Researcher: A helix-borne methionine sits amid lysine and arginine at this site on a DUF58 domain-containing protein from Zetaproteobacteria.

The target is MPDLSYLLQLQRPAAGLSLREGYPRALMAGPHLSRFQGRGIEFDEVRPYQAGDDIRSMDWRVTARTGKPHTKLFREERERPAMLLLDMRPAMFFATHGALKAVVAGECASLLAWSIQHQGDRVGSMIFDASGADVHPIKPARGKRAVMRLLGNVVSHPYWQQRPEPAQESLLGILQRAAHVTPAGSLMMIVSDGRGLDDGSEAMLTRLLQHHSILFVCIYDSFEREMDDAGLLYASDGVAVQQIDSGRQQLRREHAERFARRHEILHRLEQRPGFVLIECATDDDPVTVLEGRLRRMR

The starting minibinder is MKELAFVILPFSEATEEELREIIREAEENPDYIIVVILYSEDSDDINVAELRAGEEYEVVRGDDGYLRLRRLRR

In silico complex, binder last:
Amino acid sequence: MPDLSYLLQLQRPAAGLSLREGYPRALMAGPHLSRFQGRGIEFDEVRPYQAGDDIRSMDWRVTARTGKPHTKLFREERERPAMLLLDMRPAMFFATHGALKAVVAGECASLLAWSIQHQGDRVGSMIFDASGADVHPIKPARGKRAVMRLLGNVVSHPYWQQRPEPAQESLLGILQRAAHVTPAGSLMMIVSDGRGLDDGSEAMLTRLLQHHSILFVCIYDSFEREMDDAGLLYASDGVAVQQIDSGRQQLRREHAERFARRHEILHRLEQRPGFVLIECATDDDPVTVLEGRLRRMR
Amino acid sequence: MKELAFVILPFSEATEEELREIIREAEENPDYIIVVILYSEDSDDINVAELRAGEEYEVVRGDDGYLRLRRLRR
């Protein structure tokens, strides 16, 4: 179980991850960018209502003054809500090096959520697990309370103590639910090991990029990626430790193939404007990884 | 294992009466751990206390003038 005090203290290094003041160019690019930049730039001007505009976005104060319907086109352009999708499925409770993927994911989620909060932007969250439903959804909100509730939900999650067997499950359903509750023009931040990425999930992520930027933080253990024969290793699920003979040729191939399949999708998506991939190993320092990658992209 | 319940308050809104009431609630609900998070809106200052039945806690005033929870050692 991750230390709540440590996750709360990541507020400090998260200040160095500023996503607003040097937004990676990749997160600002894409087909949605003209609508996003039009929403991310605050102007004093309010344009007249046009057919197809959302009536709920109309600025009724301007309408009353001018006698013409108007929309709040540019008011939201300097503020972009963020939605954090945190994977806490049973497969996340694994490591041969460093900390469990779930621990590293919680640390990355903390850093990202605090970074958004520090900039005064709204942050929401969805934790997903094997139940097939988002657990404890939090609508985007300003202030520290939203982040603290997320971190409380992370450390109180029952899977730290007991969890069902890992199941093969597509990410498509989770992505569809995220799309339903995520405001248009949001930054979607996905922290996961990428299990369940398939052709349907890729198509859904591509469709999401029409309205959002996506930051995908892929958590992995080096044993899963590719490893030379390192002899006997120890794998932990947070409850038990098992030996793994990394010298077995078939075992190495199986892990490399699974990793390669899900990463092919991520690398294709990384070529699309508005999609950023960050990889974080279980024995990496999440602060160093996120800071270095985001700085290099500025 | 025990279930976690969270109380999240700004330092500026926490009173001794409320903190002592939360301590009492933790004593009355032994199936829970009440996690109290006191935080600053203006800085990264934070106080975290895990309140459990059968343990003793005190309300103390920090150098900044704000109240904090601290566990008394046994």

How do they meet?

Modeller: That methionine, target M148, touches binder I8, I37 and Y39. Binder F6 lies against target G152 and S156, while binder I37 and I46 meet target L8. Every structure and binding effect here, however believable, is computed rather than measured.

Researcher: In what direction, if any, would the binder edit E41L move predicted binding?

Modeller: Sharply downward. Either side chain only grazes target K144, but the binder shifts and its I8 loses target R149. Glutamate may suit this exposed loop near positive charges better than a greasy leucine.

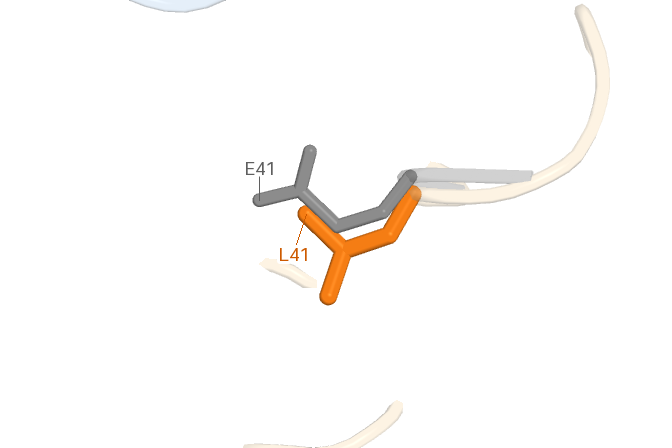
E41L, with no target residue close enough to draw; close-ups show old side chains gray, new ones orange and target residues blue. Here and below, any dashes link polar atoms that lie close in one sampled model; some don't hold up in repeat predictions, and the text doesn't count them.

Researcher: Tell me what E41Y does to predicted affinity.

Modeller: Lowers it. Tyrosine also just brushes target K144. Both replacements remove a negative charge, which may be the shared cost, so E41 stays.

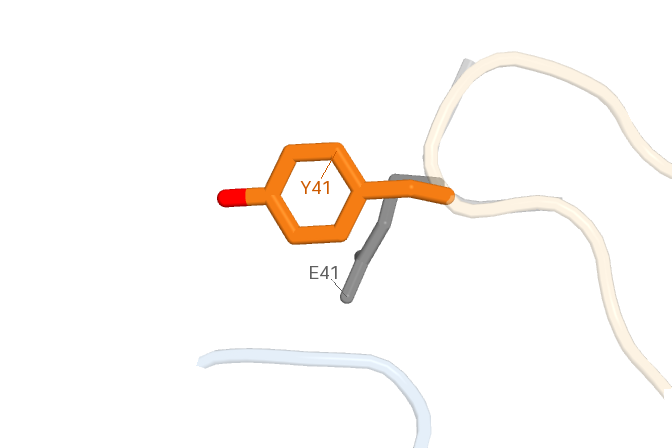
E41Y, with no target residue near enough to show.

Researcher: What's the predicted binding verdict on K2P with N47E?

Modeller: Favorable: stronger binding. Neither loop position 2 nor strand position 47 touches the target steadily, before or after, so contacts don't explain it and neither edit gets sole credit. The pair enters the working design.

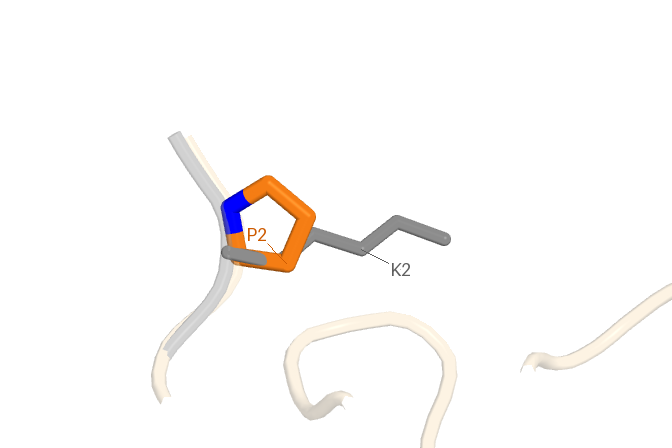
K2P, with no target residue within drawing range.

Researcher: Is the I37V variant predicted to bind worse than the working design?

Modeller: Yes, worse. Valine still reaches target L8 and M148 from the second strand but, one carbon smaller, probably fills the space less well. A new salt bridge from binder E13 to target R65 doesn't compensate.

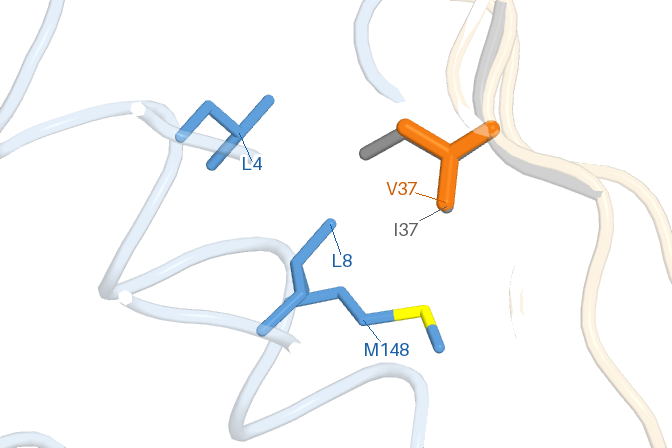
I37V with target L4, L8 and M148.

Researcher: Which way would E18R with S40A move modelled binding?

Modeller: Steeply downward. Helix position 18 makes no lasting target contact either way, and loop position 40 keeps its backbone hydrogen bond to target K144. The contacts leave this unexplained; the charge reversal or the lost hydroxyl could be responsible.

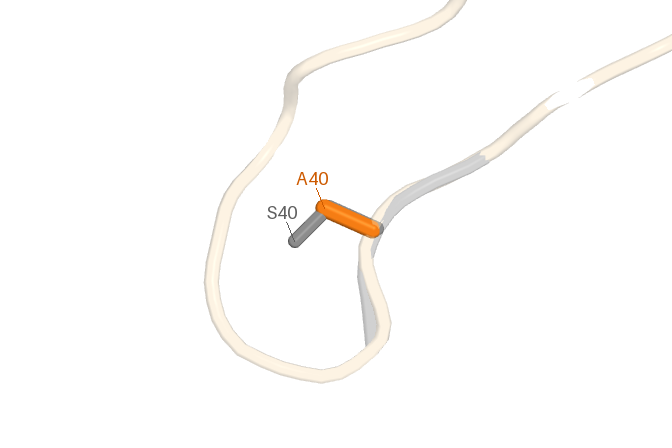
S40A, with no target residue close enough to draw.

Researcher: Tell me what F6Y does to expected affinity.

Modeller: Lowers it. On the first strand, phenylalanine covers target G152, V155 and S156. Tyrosine keeps G152 and hydrogen-bonds to its backbone, but loses the other two. Glycine leaves a shallow spot on a helix, and a plain ring seems to settle there better.

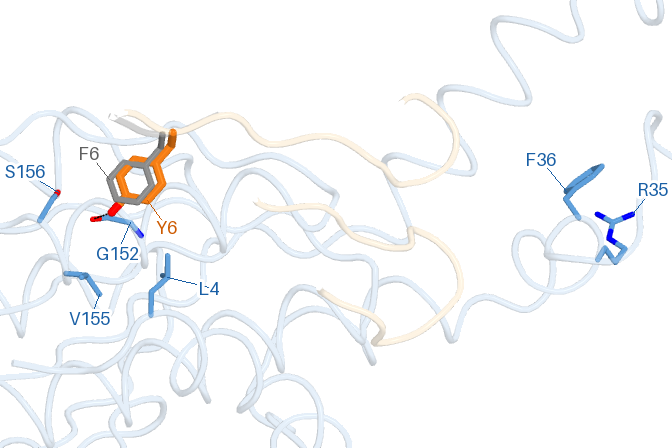
F6Y with target residues including G152, V155 and S156.

Researcher: What's the computed binding verdict on Y32F?

Modeller: Indifferent: no real change. Neither ring at this second-strand position engages the target consistently, so the hydroxyl appears dispensable. The working design keeps tyrosine.

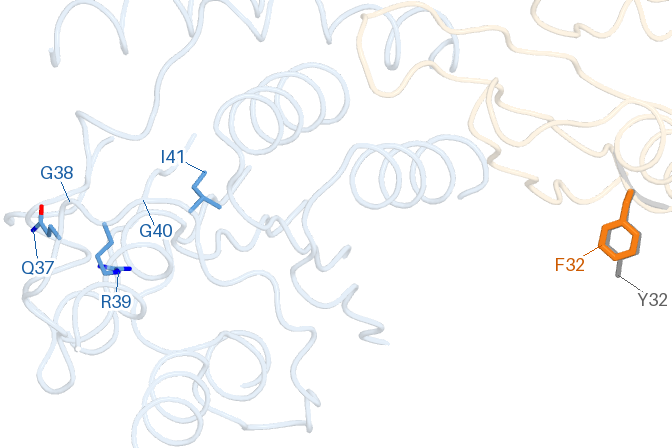
Y32F with target Q37, G38, R39, G40 and I41.

Researcher: Is the I46F variant predicted to bind worse than the working design?

Modeller: No, it's better. Isoleucine on the third strand touches target L8 and M148. With the binder in a different pose, phenylalanine gives up M148 and lies across target S5, L8 and Q9. Its broad face probably covers that helix more fully. The edit carries forward.

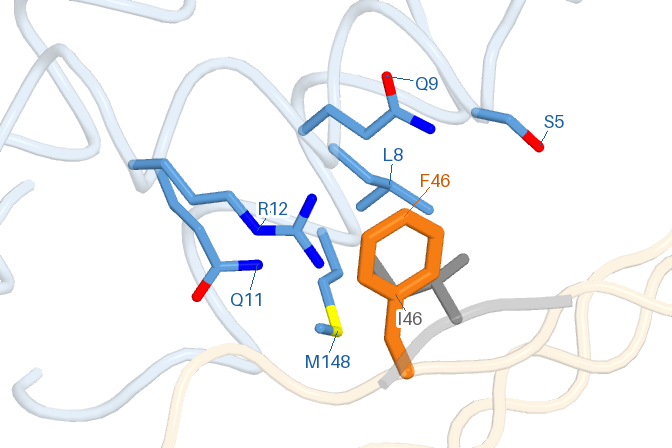
I46F with target residues including S5, L8, Q9 and M148.

Researcher: In what direction, if any, would Y39E move predicted binding?

Modeller: Far downward. Tyrosine on the second strand rests against target K144 and M148; with glutamate, no reliable placement of the binder emerges. An acid beside lysine sounds attractive, but the ring probably serves to cover the methionine and the lysine's hydrocarbon stem.

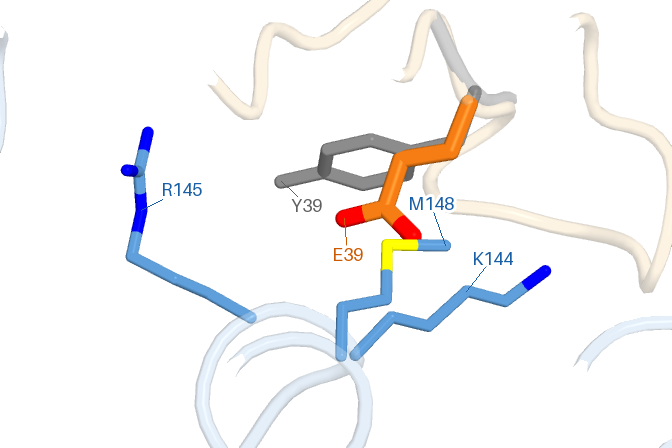
Y39E, overlaid on the earlier pose, with target K144, R145 and M148.

Researcher: Tell me what M1G with S40Q does to modelled affinity.

Modeller: Leaves it about unchanged. The terminal methionine's contact with target Q161 dwindles to a graze, while glutamine preserves the backbone hydrogen bond to target K144. Neither original side chain looks essential, unless the effects cancel. The working design stays as it is.

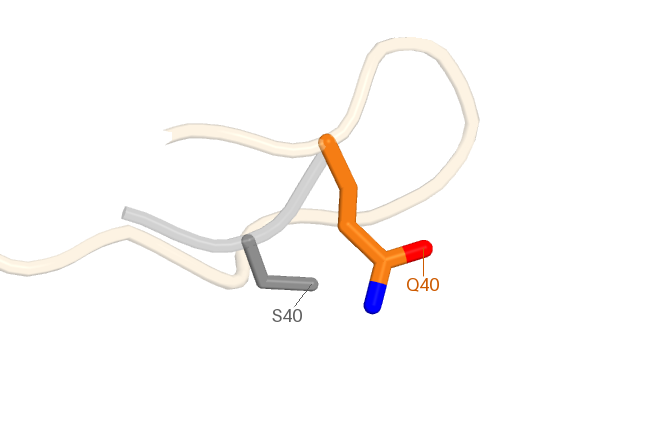
S40Q, with no target residue near enough to show.

Researcher: What's the predicted binding verdict on F46L with V48H?

Modeller: Unfavorable: much weaker binding. Leucine keeps target L8 but drops S5 and Q9. Further along the strand, valine skims target L4, S5 and L8, whereas histidine leans on S5 alone. Binder I37 also loses target L4. Thinner coverage of this helix may be the cause, though either edit could be responsible.

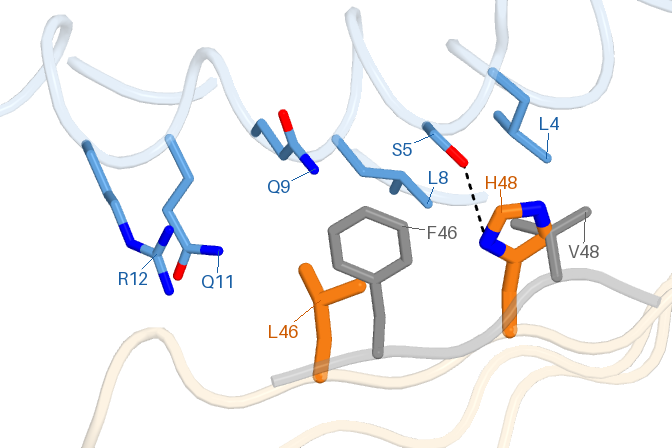
F46L and V48H with target residues including L4, S5, L8 and Q9.

Researcher: Is I37F with Y39F expected to bind worse than the working design?

Modeller: Yes, far worse. Binder F37 retains target L4 and M148 but loses L8, while binder F39 keeps tyrosine's partners, target K144 and M148. New contacts from binder P10 and E13 to target R145, the latter a salt bridge, don't rescue it. The ring may fit position 37 poorly, but the missing hydroxyl at 39 could also matter.

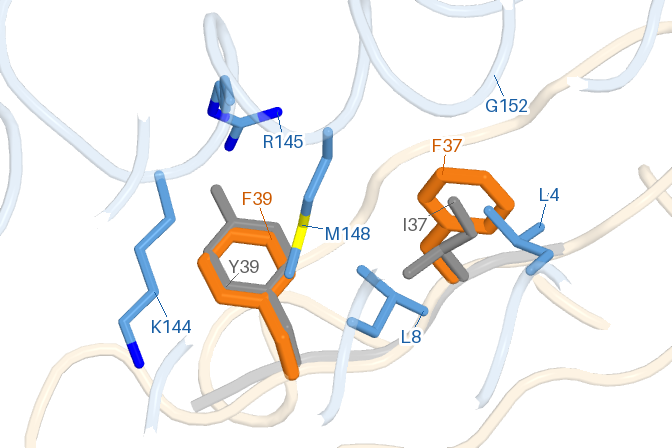
I37F and Y39F with target residues including L4, L8, K144 and M148.

Researcher: Which way would F46Y with V48S move computed binding?

Modeller: Strongly downward. Tyrosine keeps target L8 and Q9 and hydrogen-bonds to target S5, including its backbone. Serine loses valine's light contacts, and binder I37 again parts from target L4. Both pairs that make position 48 polar fare badly, hinting that valine matters, but both also change 46.

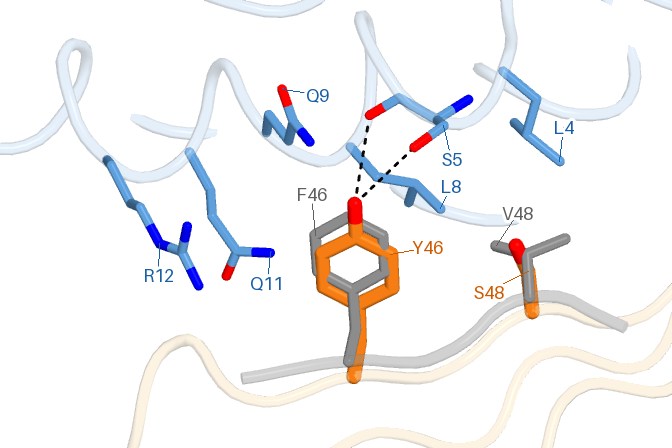
F46Y and V48S with target residues including L4, S5, L8 and Q9.

Researcher: Tell me what F6Q with S43Y does to predicted affinity.

Modeller: Lowers it greatly. Beforehand, binder F6 covers target G152, V155 and S156, and binder S43 makes a backbone hydrogen bond to target K144. Afterwards, the complex is too uncertain to assign contacts. Losing the nonpolar ring is a plausible cause, as is crowding the loop with tyrosine.

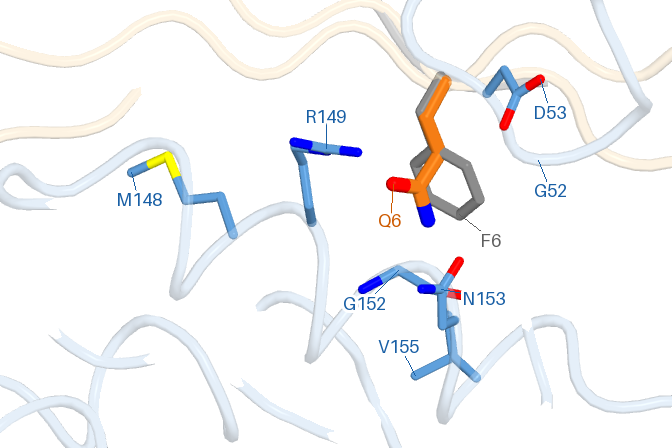
F6Q, overlaid on the earlier pose, with target residues including M148, R149, G152 and V155.

Researcher: What's the modelled binding verdict on A5P with F46I?

Modeller: Unfavorable: far weaker binding. Isoleucine returns to target L8 and M148, abandoning S5 and Q9, and proline loses alanine's faint touch on target D53. Binder F6 gains target L4, to no avail. The reversal undoes an earlier gain, and proline, lacking a backbone NH, may also disturb the first strand.

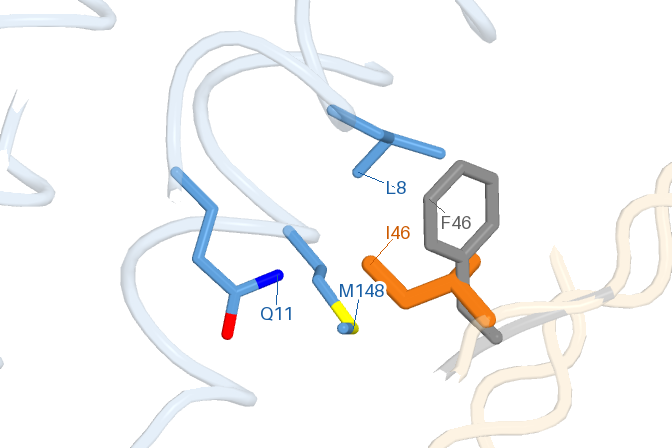
F46I with target L8, Q11 and M148.

Researcher: Is the Y39A variant predicted to bind worse than the working design?

Modeller: Yes, much worse. Alanine touches target M148 but no longer K144. Binder I37 loses target L8, although binder V48 settles against target L4. Together with Y39E, this suggests that the ring supports the surrounding interface.

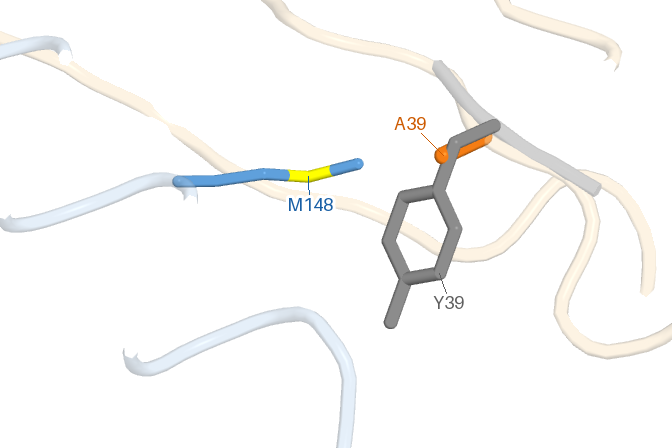
Y39A with target M148.

Researcher: In what direction, if any, would L9I move predicted binding?

Modeller: No direction; it essentially stays put. Neither side chain at this first-strand position holds a target contact, and both are similarly sized and nonpolar. Leucine remains.

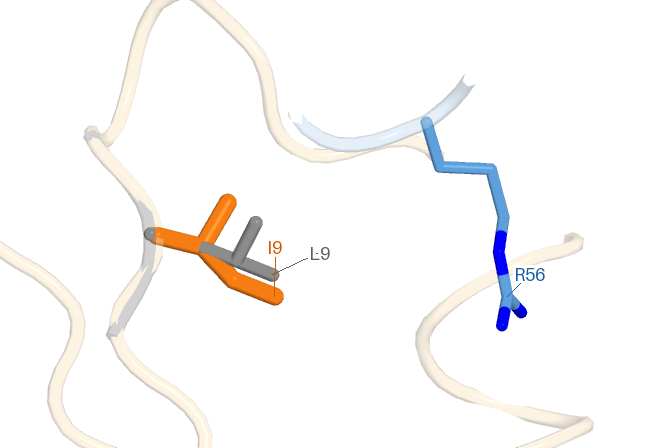
L9I with target R56.

Researcher: Which design comes out best?

Modeller: The one from round eight, carrying K2P, N47E and I46F. It is predicted to bind far better than the start, with a confidently modelled interface.

Its sequence is MPELAFVILPFSEATEEELREIIREAEENPDYIIVVILYSEDSDDFEVAELRAGEEYEVVRGDDGYLRLRRLRR

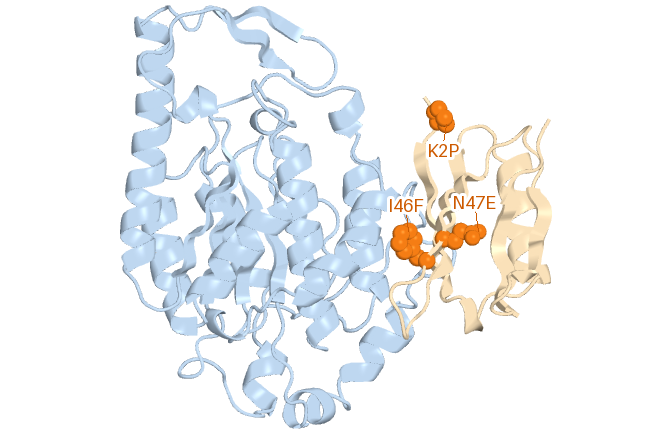
The whole final complex, target pale blue and binder pale orange, with side chains that differ from the start as orange spheres.

Researcher: So what does this target want from a binder?

Modeller: The predictions favor closely fitted nonpolar and aromatic side chains on the binder's strands. That means phenylalanine at 6 over target G152, V155 and S156; isoleucine at 37 among target L4, L8 and M148; tyrosine at 39 against target K144 and M148; and phenylalanine at 46 across target S5, L8 and Q9.

Around these, the best model has backbone hydrogen bonds from binder I8 to target R145 and from binder S40 and S43 to target K144, plus a salt bridge from binder D44 to target R12, though no round isolates their value. The predictions also favor glutamate at 41 and the P2 and E47 pair, and more tentatively valine at 48.

They argue against shrinking 37, removing the ring at 39 or adding a hydroxyl at 6, and possibly against proline in the first strand. An extra hydrogen bond or salt bridge is not expected to make up for a poorer fit against these helices.